Biochemist: An arginine on one of the target's helices meets tryptophan and aspartate side chains from our antibody Fv. The target is a HigA family addiction module antidote protein from Alphaproteobacteria.

Target sequence: MSMAKPSRPGEMIKNMLDELEITVTAAAKALKVARQTLNNLLNNEGASISPEMALRLEVVLGSTAGNWLRMQANYDEFSIRKNAGKIQKGLKKIDSEAA

Starting Fv: VH: EVQLVQSGAEVKKPGESLKISCKGSGYIFEDYIIGWVRQMPGKGLEWMGIIWPGDSDTRYSPSFQGQVTISADKSISTAYLQWSSLKASDTAMYYCARLRETGRPLTVTIWGQGTMVTVSS VL: DIQMTQSPSTLSASVGDRVTITCRASQSISNYLAWYQQRPGKAPKLLIYKASTLQSGVPSRFSGSGSGTEFTLTISSLQPDDFATYYCQHQYSSSNYGTFGQGTKVEIK

Modelled complex:
């Protein structure tokens, strides 16, 4: 059984804007960010949500800043697991008295 | 009523410049992407590029990068498509389109009526 | 880029026929697909978005189905006004606009 890929915050925001029928330009105005900043968050899979953006989203779109940040953390963990072999290669658990 | 009204048909010679227009009415012009679509005679629809009129950010499809200029003047709710030097192969119908980007890839619900551009020697 | 391929390219039909047009995406686009109708000499008109949602004012004889990579537009009983060219367009884009299929011309038999 594979675990479902967690939602990226940008994907969740896109779904919410689509359901509300609010344009990205109008949402950027409401968030008081540049349209290009919001567009990058929505469309660049490498983009991540900042603590400041999480607070803006809490007011403008709802949920909580904490929930937005946890969503980002879950996505990041899922994504980095693809590189676990490369990143963890040669690492050893710390123990005492290793010879 | 939401409308996009384009400038009239053009008959030009190769090498001439041209700027055609697309005027939006009945909505907040700067809140929506304006795109341009070419349809060569007897052929399908192909994107040329898009503009966000509020900040003039533009994106061109690769085939049209450097071939045309897309611009907008939000103070008069108008987008433009222009060529510095027309070629016979630019003979086509040109549509402007309003794209509602709500965070998902774009739905075109409003099309301009089209501008026929004929370039012949 | 996601490529959109329609079949058939041309289709001959009579008034009253059931017509099916297919569209294939080169990779999954979930249900983010739109269908447009273009009558000769006219601008395109949106028929269906999100694969199966009928645009307001579009007759119920039009329907869409599919997800992933395979999509269909069906006209349950072809009417005289339905002789036109139909285009699919993906709405799943990192490029801020989707590509169109090459079109399917529905002609009178």
């Amino acid at each position: 059984m594979s675990m479902a890929k967690p939602s990226r915050p940008g994907e969740m925001i896109k779904n919410m804007l689509d359901e509300l029928e609010i344009t990205v330009t109008a949402a950027a105005k409401a968030l008081k960010v540049a349209r290009q900043t919001l567009n990058n968050l929505l469309n660049n899979e490498g983009a991540s949500i900042s603590p400041e953006m999480a607070l803006r989203l809490e007011v403008v779109l709802g949920s909580t800043a904490g929930n937005w940040l946890r969503m980002q953390a879950n996505y990041d963990e899922f994504s980095i697991r693809k590189n676990a072999g490369k990143i963890q290669k040669g690492l050893k658990k710390i123990d005492s008295e290793a010879a | 009523e939401v409308q996009l009204v384009q400038s009239g048909a053009e008959v030009k010679k190769p090498g001439e410049s041209l700027k055609i227009s697309c005027k939006g009415s009945g909505y907040i012009f700067e809140d929506y992407i304006i795109g341009w679509v070419r349809q060569m005679p007897g052929k399908g629809l192909e994107w040329m590029g898009i503009i966000w009129p509020g900040d003039s950010d533009t994106r061109y499809s690769p085939s049209f990068q450097g071939q045309v200029t897309i611009s907008a003047d939000k103070s008069i709710s108008t987008a433009y498509l222009q060529w510095s030097s027309l070629k016979a192969s630019d003979t086509a119908m040109y549509y402007c389109a309003r794209l509602r980007e709500t965070g998902r890839p774009l739905t075109v619900t409003i099309w301009g009526q089209g501008t026929m551009v004929t370039v012949s020697s | 880029d996601i490529q959109m391929t329609q079949s058939p390219s041309t289709l001959s039909a009579s008034v009253g026929d059931r017509v099916t047009i297919t569209c294939r995406a080169s990779q999954s686009i979930s249900n983010y697909l739109a269908w447009y109708q273009q009558r000769p000499g006219k601008a395109p008109k949106l028929l269906i978005y999100k694969a199966s949602t009928l645009q307001s004012g579009v007759p119920s004889r039009f329907s869409g189905s599919g997800s992933g990579t395979e999509f269909t537009l069906t006209i349950s009983s072809l009417q005289p006004d339905d002789f036109a060219t139909y285009y699919c367009q993906h709405q799943y884009s990192s490029s801020n606009y989707g590509t169109f299929g090459q079109g399917t011309k529905v002609e009178i038999k």

Structural biologist: That is Arg35. Numbering runs sequentially along each chain, with H: and L: marking the heavy and light chains and target residues unprefixed. Structures and outcomes here are all model predictions, and experiments could disagree.

Biochemist: Take lysine in place of H:Trp52, which rests against Arg35. How does it bind compared with the baseline, our best design so far?

Structural biologist: Far more weakly, by prediction, and no reliable pose emerges. Trading a broad ring for a positive charge beside an arginine probably costs packing and adds repulsion.

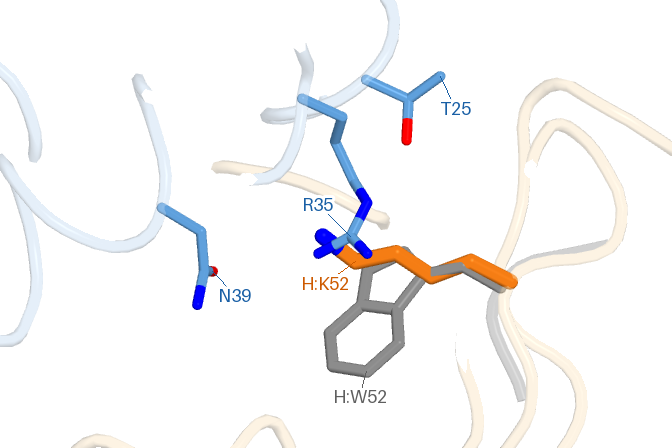
Lysine in place of H:Trp52, overlaid on the earlier pose near Thr25, Arg35 and Asn39, with the old side chain gray, the new orange and target residues blue. These views use one predicted model apiece and draw its polar contacts as dashes; the discussion ignores those that don't recur across predictions.

Biochemist: H:Glu101 lies against Val24, bonding backbone to backbone, and H:Gly103 grazes Lys14 and Val24. What does proline in place of both do?

Structural biologist: It severely impairs predicted binding, leaving the pose uncertain. Proline lacks an amide hydrogen and restricts the backbone, which may disrupt this loop, though either edit could be responsible.

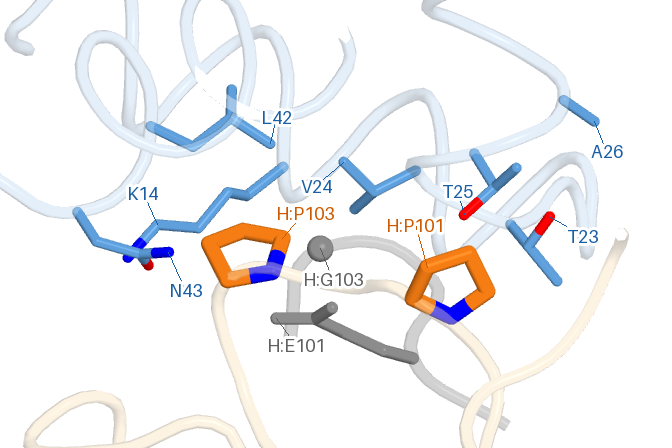
Prolines in place of H:Glu101 and H:Gly103, overlaid on the earlier pose near Lys14, Thr23 and Val24.

Biochemist: H:Thr102 hydrogen-bonds to Asp18 through backbone and side chain, and contacts Glu21 and Ile22. How does isoleucine look there?

Structural biologist: Very poor; predicted binding deteriorates sharply, without a dependable pose. Isoleucine is branched like threonine, but presumably misses the hydroxyl that pairs with Asp18.

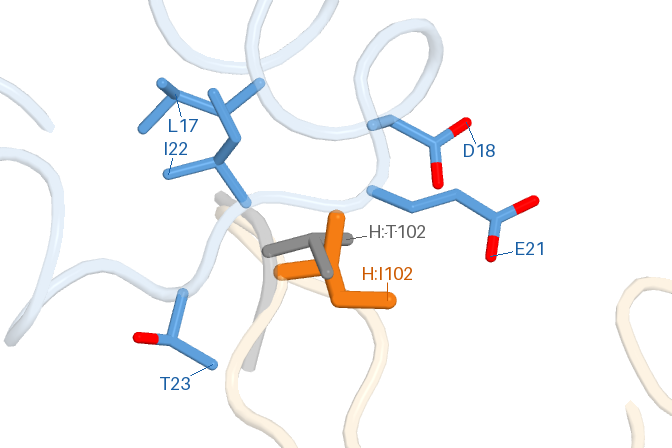
Isoleucine in place of H:Thr102, near Asp18, Glu21 and Ile22.

Biochemist: With glutamate in place of H:Asp57, a salt-bridge partner of Arg35, does the binder hold on differently?

Structural biologist: Yes, it is predicted to hold on better, and this becomes the baseline. The bridge persists, and the longer side chain may let the binder settle differently. H:Asp31 now meets Ala26, while H:Thr102 gains Leu17 but gives up Ile22 and its backbone bond to Asp18.

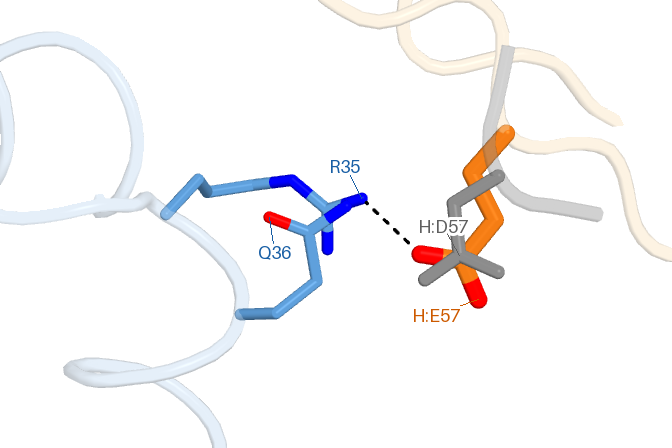
Glutamate in place of H:Asp57, near Arg35 and Gln36.

Biochemist: H:Thr102 now sits against Leu17, Asp18 and Glu21, still hydrogen-bonded to Asp18. How does isoleucine compare on this baseline?

Structural biologist: It is predicted to bind far more weakly, again with no trustworthy pose. Even beside Leu17, extra hydrocarbon apparently cannot replace the hydroxyl.

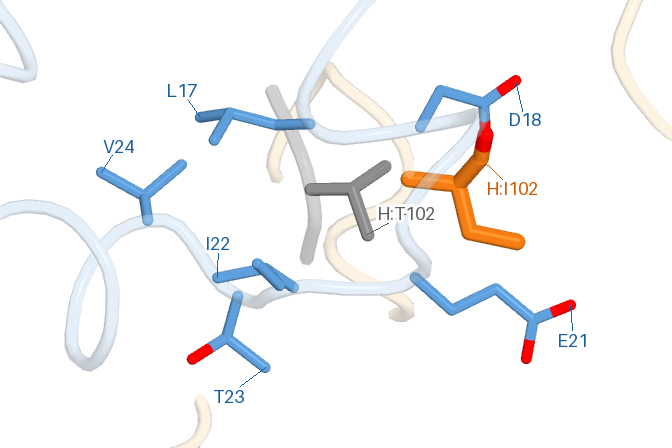
Isoleucine in place of H:Thr102, near Leu17, Asp18 and Glu21.

Biochemist: H:Glu30 forms a salt bridge with Lys29, while H:Leu106 has no lasting target contact. Explain what aspartate in place of the first and isoleucine in place of the second do together.

Structural biologist: They enhance predicted binding, and both join the baseline. H:Asp30 keeps the bridge, and H:Ile106 makes no regular contact either. The contacts don't explain the gain, and neither edit can take the credit alone.

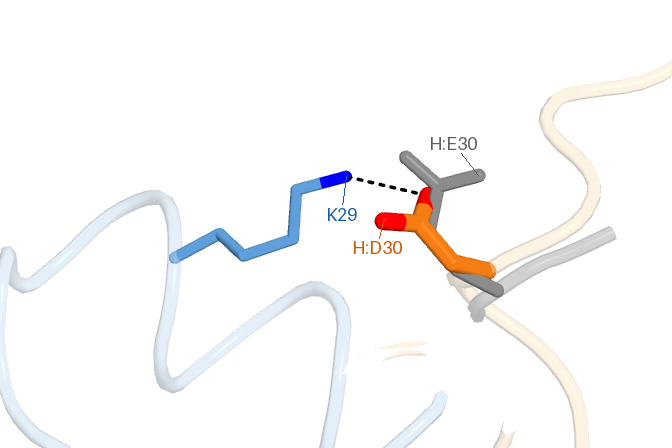
Aspartate in place of H:Glu30, near Lys29.

Biochemist: H:Asp55 pairs with Arg35 and hydrogen-bonds to Gln36; H:Gly103 brushes Lys14, Val24, Leu42 and Asn43. How does asparagine in place of H:Asp55, with alanine in place of H:Gly103, look?

Structural biologist: Predicted binding deteriorates greatly, and the model settles on no clear pose. The lost charge beside Arg35, crowding by the new methyl group, or both could be the cause.

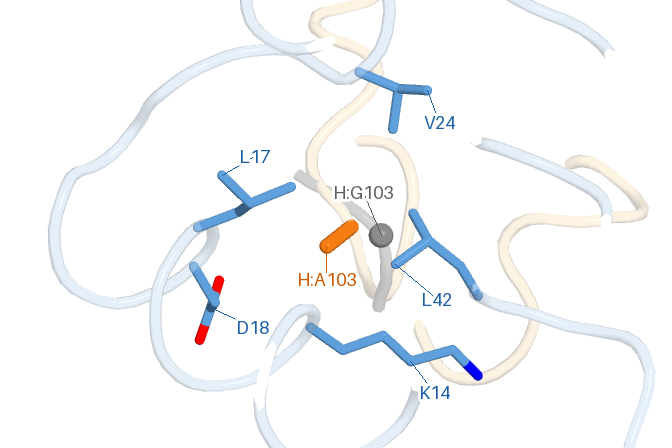
Alanine in place of H:Gly103, near Lys14, Leu17, Asp18 and Val24.

Biochemist: H:Asp31 bridges to Lys29, touches Ala26 and makes a backbone hydrogen bond with Thr23. H:Arg104 bridges to Glu11, hydrogen-bonds to Asn15 and lies against the like-charged Lys14. Does tyrosine in place of H:Asp31, with serine in place of H:Arg104, change the hold?

Structural biologist: Yes, the predicted hold is much weaker. Tyrosine keeps the Thr23 bond and lies against Ala26 and Lys29, but serine only skims Lys14 and Asp18. Both salt bridges vanish, as do those from H:Asp30 to Lys29 and L:Lys50 to Asp18. Lost charge pairing is a plausible cause, though the edits can't be separated.

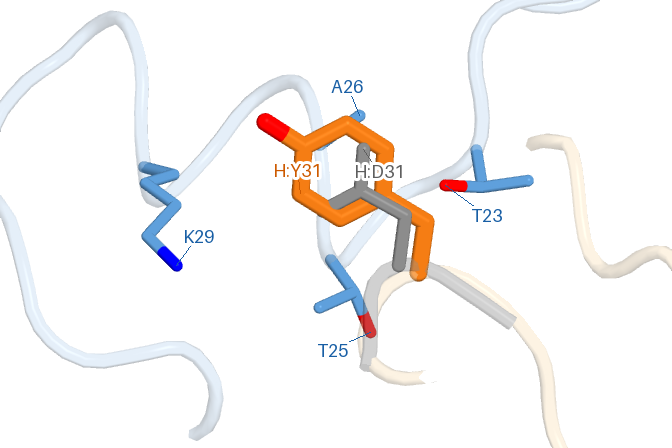
Tyrosine in place of H:Asp31, near Thr23, Ala26 and Lys29.

Biochemist: Describe how valine in place of H:Asp30, which pairs with Lys29, compares with the baseline.

Structural biologist: It binds more weakly in the model. Valine finds no stable contact and the pose shifts: H:Trp52 and H:Glu57 reach Asn39, while H:Asp31 lets go of Thr23, Ala26 and Lys29. The acid at position 30 probably helps anchor this loop.

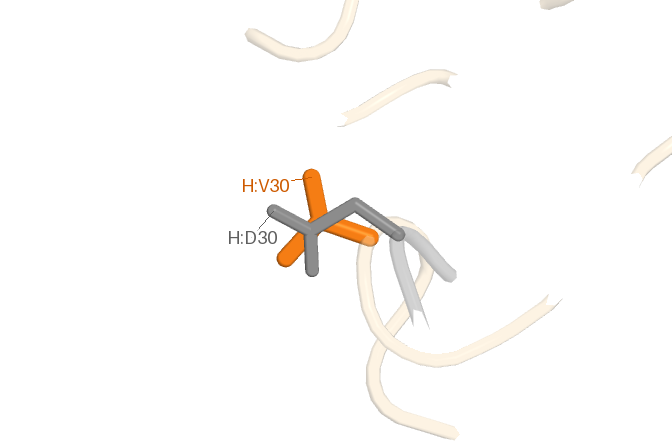
Valine in place of H:Asp30, with the old binder overlaid on the new pose and no target residue near enough to draw.

Biochemist: What does tyrosine in place of H:Trp52, the ring against Arg35, do?

Structural biologist: It impairs predicted binding. Tyrosine still lies on Arg35, but H:Arg59 comes close to that like charge, and the H:Asp30 bridge to Lys29 is lost. Tryptophan's larger ring may seat the arginine better.

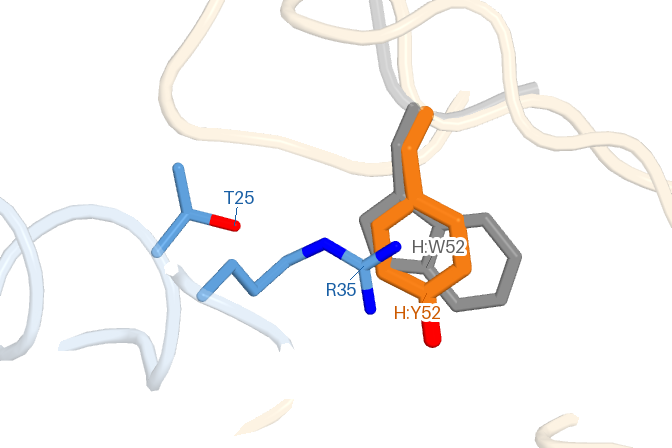
Tyrosine in place of H:Trp52, near Thr25 and Arg35.

Biochemist: How does serine in place of H:Asp31, with leucine in place of H:Gly103, look? The aspartate engages Thr23, Ala26 and Lys29; the glycine just grazes the target.

Structural biologist: Very poor, with much weaker predicted binding and no convincing pose. Serine cannot form the Lys29 salt bridge and leucine may not fit, but their shares are unknown.

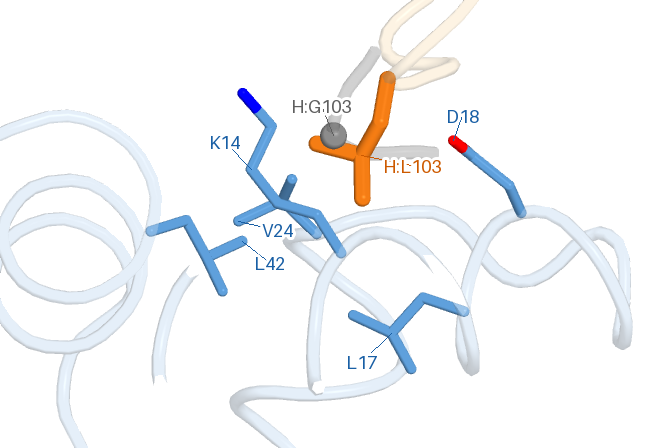
Leucine in place of H:Gly103, near Lys14, Leu17, Val24 and Leu42.

Biochemist: If we swap in leucine in place of H:Pro105, which rests on Asp18, is the hold any different?

Structural biologist: Yes, the predicted hold improves, and the edit enters the baseline. Leucine still touches Asp18, and both its backbone and that of H:Gly103 now hydrogen-bond to it. H:Glu57 gains a bond to Gln36 and H:Thr102 regains Ile22, although L:Lys50 loses its Asp18 bridge. Removing proline's ring may let the loop fit better.

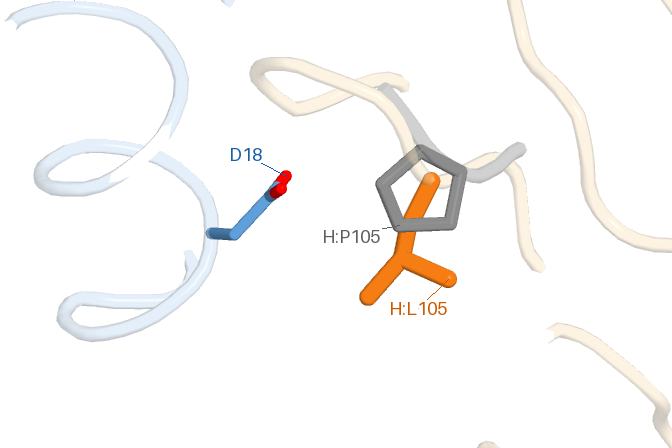
Leucine in place of H:Pro105, near Asp18.

Biochemist: How does isoleucine in place of H:Leu105 compare, given leucine's packing and backbone bond with Asp18?

Structural biologist: It is predicted to bind about as well, and leucine stays. Isoleucine keeps the packing without the backbone bond, which suggests that this bond is not the main advantage over proline.

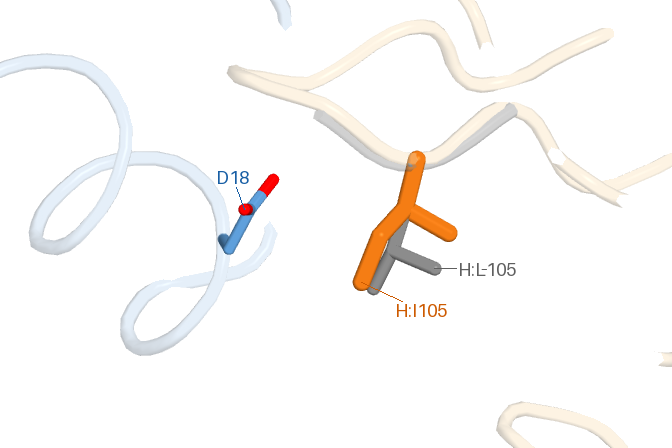
Isoleucine in place of H:Leu105, near Asp18.

Biochemist: H:Thr102 nestles among Leu17, Asp18, Glu21 and Ile22, hydrogen-bonding to Asp18. Explain what arginine does in its place.

Structural biologist: It greatly impairs predicted binding. Arginine lies along Glu21, Ile22 and Thr23, with no salt bridge to either nearby acid and no bond to Asp18. H:Asp30 loses Lys29, and H:Asp31 loses Thr23 and Ala26. The spot seems to need something small and polar.

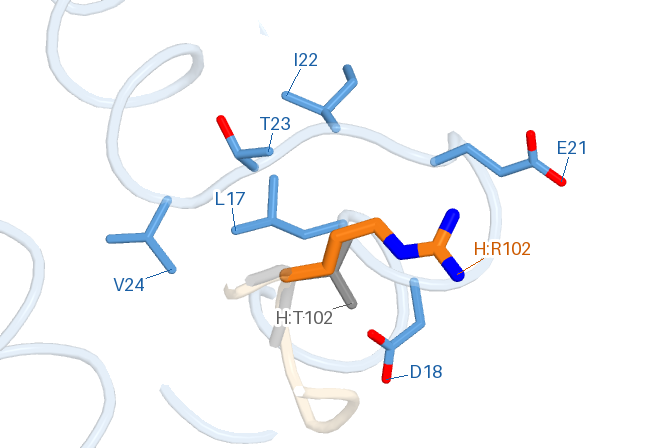
Arginine in place of H:Thr102, near Asp18, Glu21, Ile22 and Thr23.

Biochemist: How does threonine look in place of H:Gly103, whose backbone bonds to Asp18?

Structural biologist: Poor; predicted binding deteriorates. Threonine hydrogen-bonds to the Lys14 backbone and touches Lys14 and Leu17, but the Asp18 bond goes, along with the H:Asp30 bridge and the H:Asp31 contacts with Thr23 and Ala26. A side chain here probably nudges the binder out of position, consistent with the paired edits that replace this glycine.

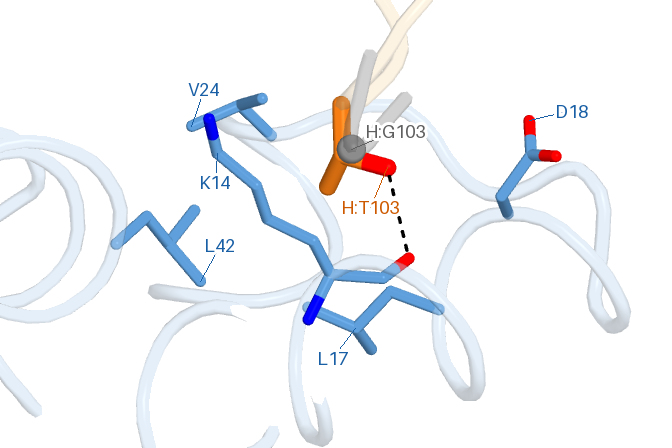
Threonine in place of H:Gly103, near Lys14, Leu17 and Asp18.

Biochemist: Does tyrosine in place of H:Asp30, the partner of Lys29, alter the hold?

Structural biologist: Yes, it loosens in the prediction. Tyrosine makes only glancing contact with Thr25 and Lys29, and H:Arg100 no longer lies against Glu21. As with valine, the missing negative charge is the likely reason.

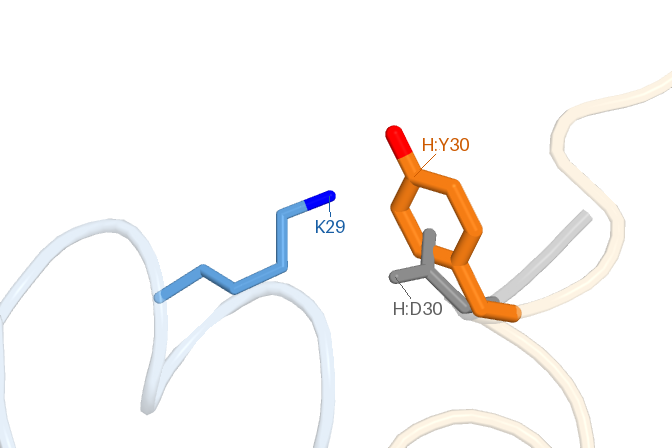
Tyrosine in place of H:Asp30, near Lys29.

Biochemist: Which design comes out best overall?

Structural biologist: The one carrying H:Asp30, H:Glu57, H:Leu105 and H:Ile106. It is predicted to bind far better than the starting Fv, with a confidently modelled interface.

Final sequence: VH: EVQLVQSGAEVKKPGESLKISCKGSGYIFDDYIIGWVRQMPGKGLEWMGIIWPGDSETRYSPSFQGQVTISADKSISTAYLQWSSLKASDTAMYYCARLRETGRLITVTIWGQGTMVTVSS VL: DIQMTQSPSTLSASVGDRVTITCRASQSISNYLAWYQQRPGKAPKLLIYKASTLQSGVPSRFSGSGSGTEFTLTISSLQPDDFATYYCQHQYSSSNYGTFGQGTKVEIK

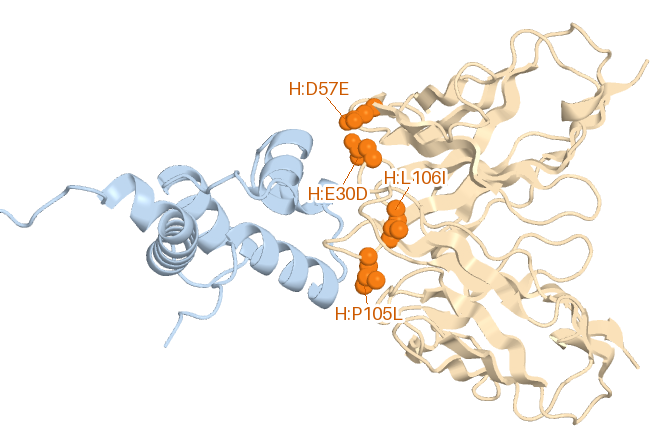
The final complex, with the target pale blue, the binder pale orange and side chains that differ from the start as orange spheres.

Biochemist: So what does this target want from a binder?

Structural biologist: The predictions favor acids facing its positive residues: H:Asp30 and H:Asp31 at Lys29, and H:Asp55 and H:Glu57 at Arg35, with the broad ring of H:Trp52 alongside.

Around Asp18, they favor a close-fitting third heavy-chain loop, with the small hydroxyl side chain of H:Thr102, no side chain at H:Gly103, and leucine or isoleucine rather than proline at position 105. H:Glu101 pairs its backbone with Val24, H:Arg104 bridges to Glu11, and H:Arg100 and L:Tyr49 engage Glu21.

The evidence for heavy-chain positions 31, 55, 101, 104 and 106 is less direct, since they change only in pairs. What the predictions say to avoid is an uncharged residue at position 30, a positive charge or smaller ring at 52, a hydrophobic or long side chain at 102, and added bulk at 103.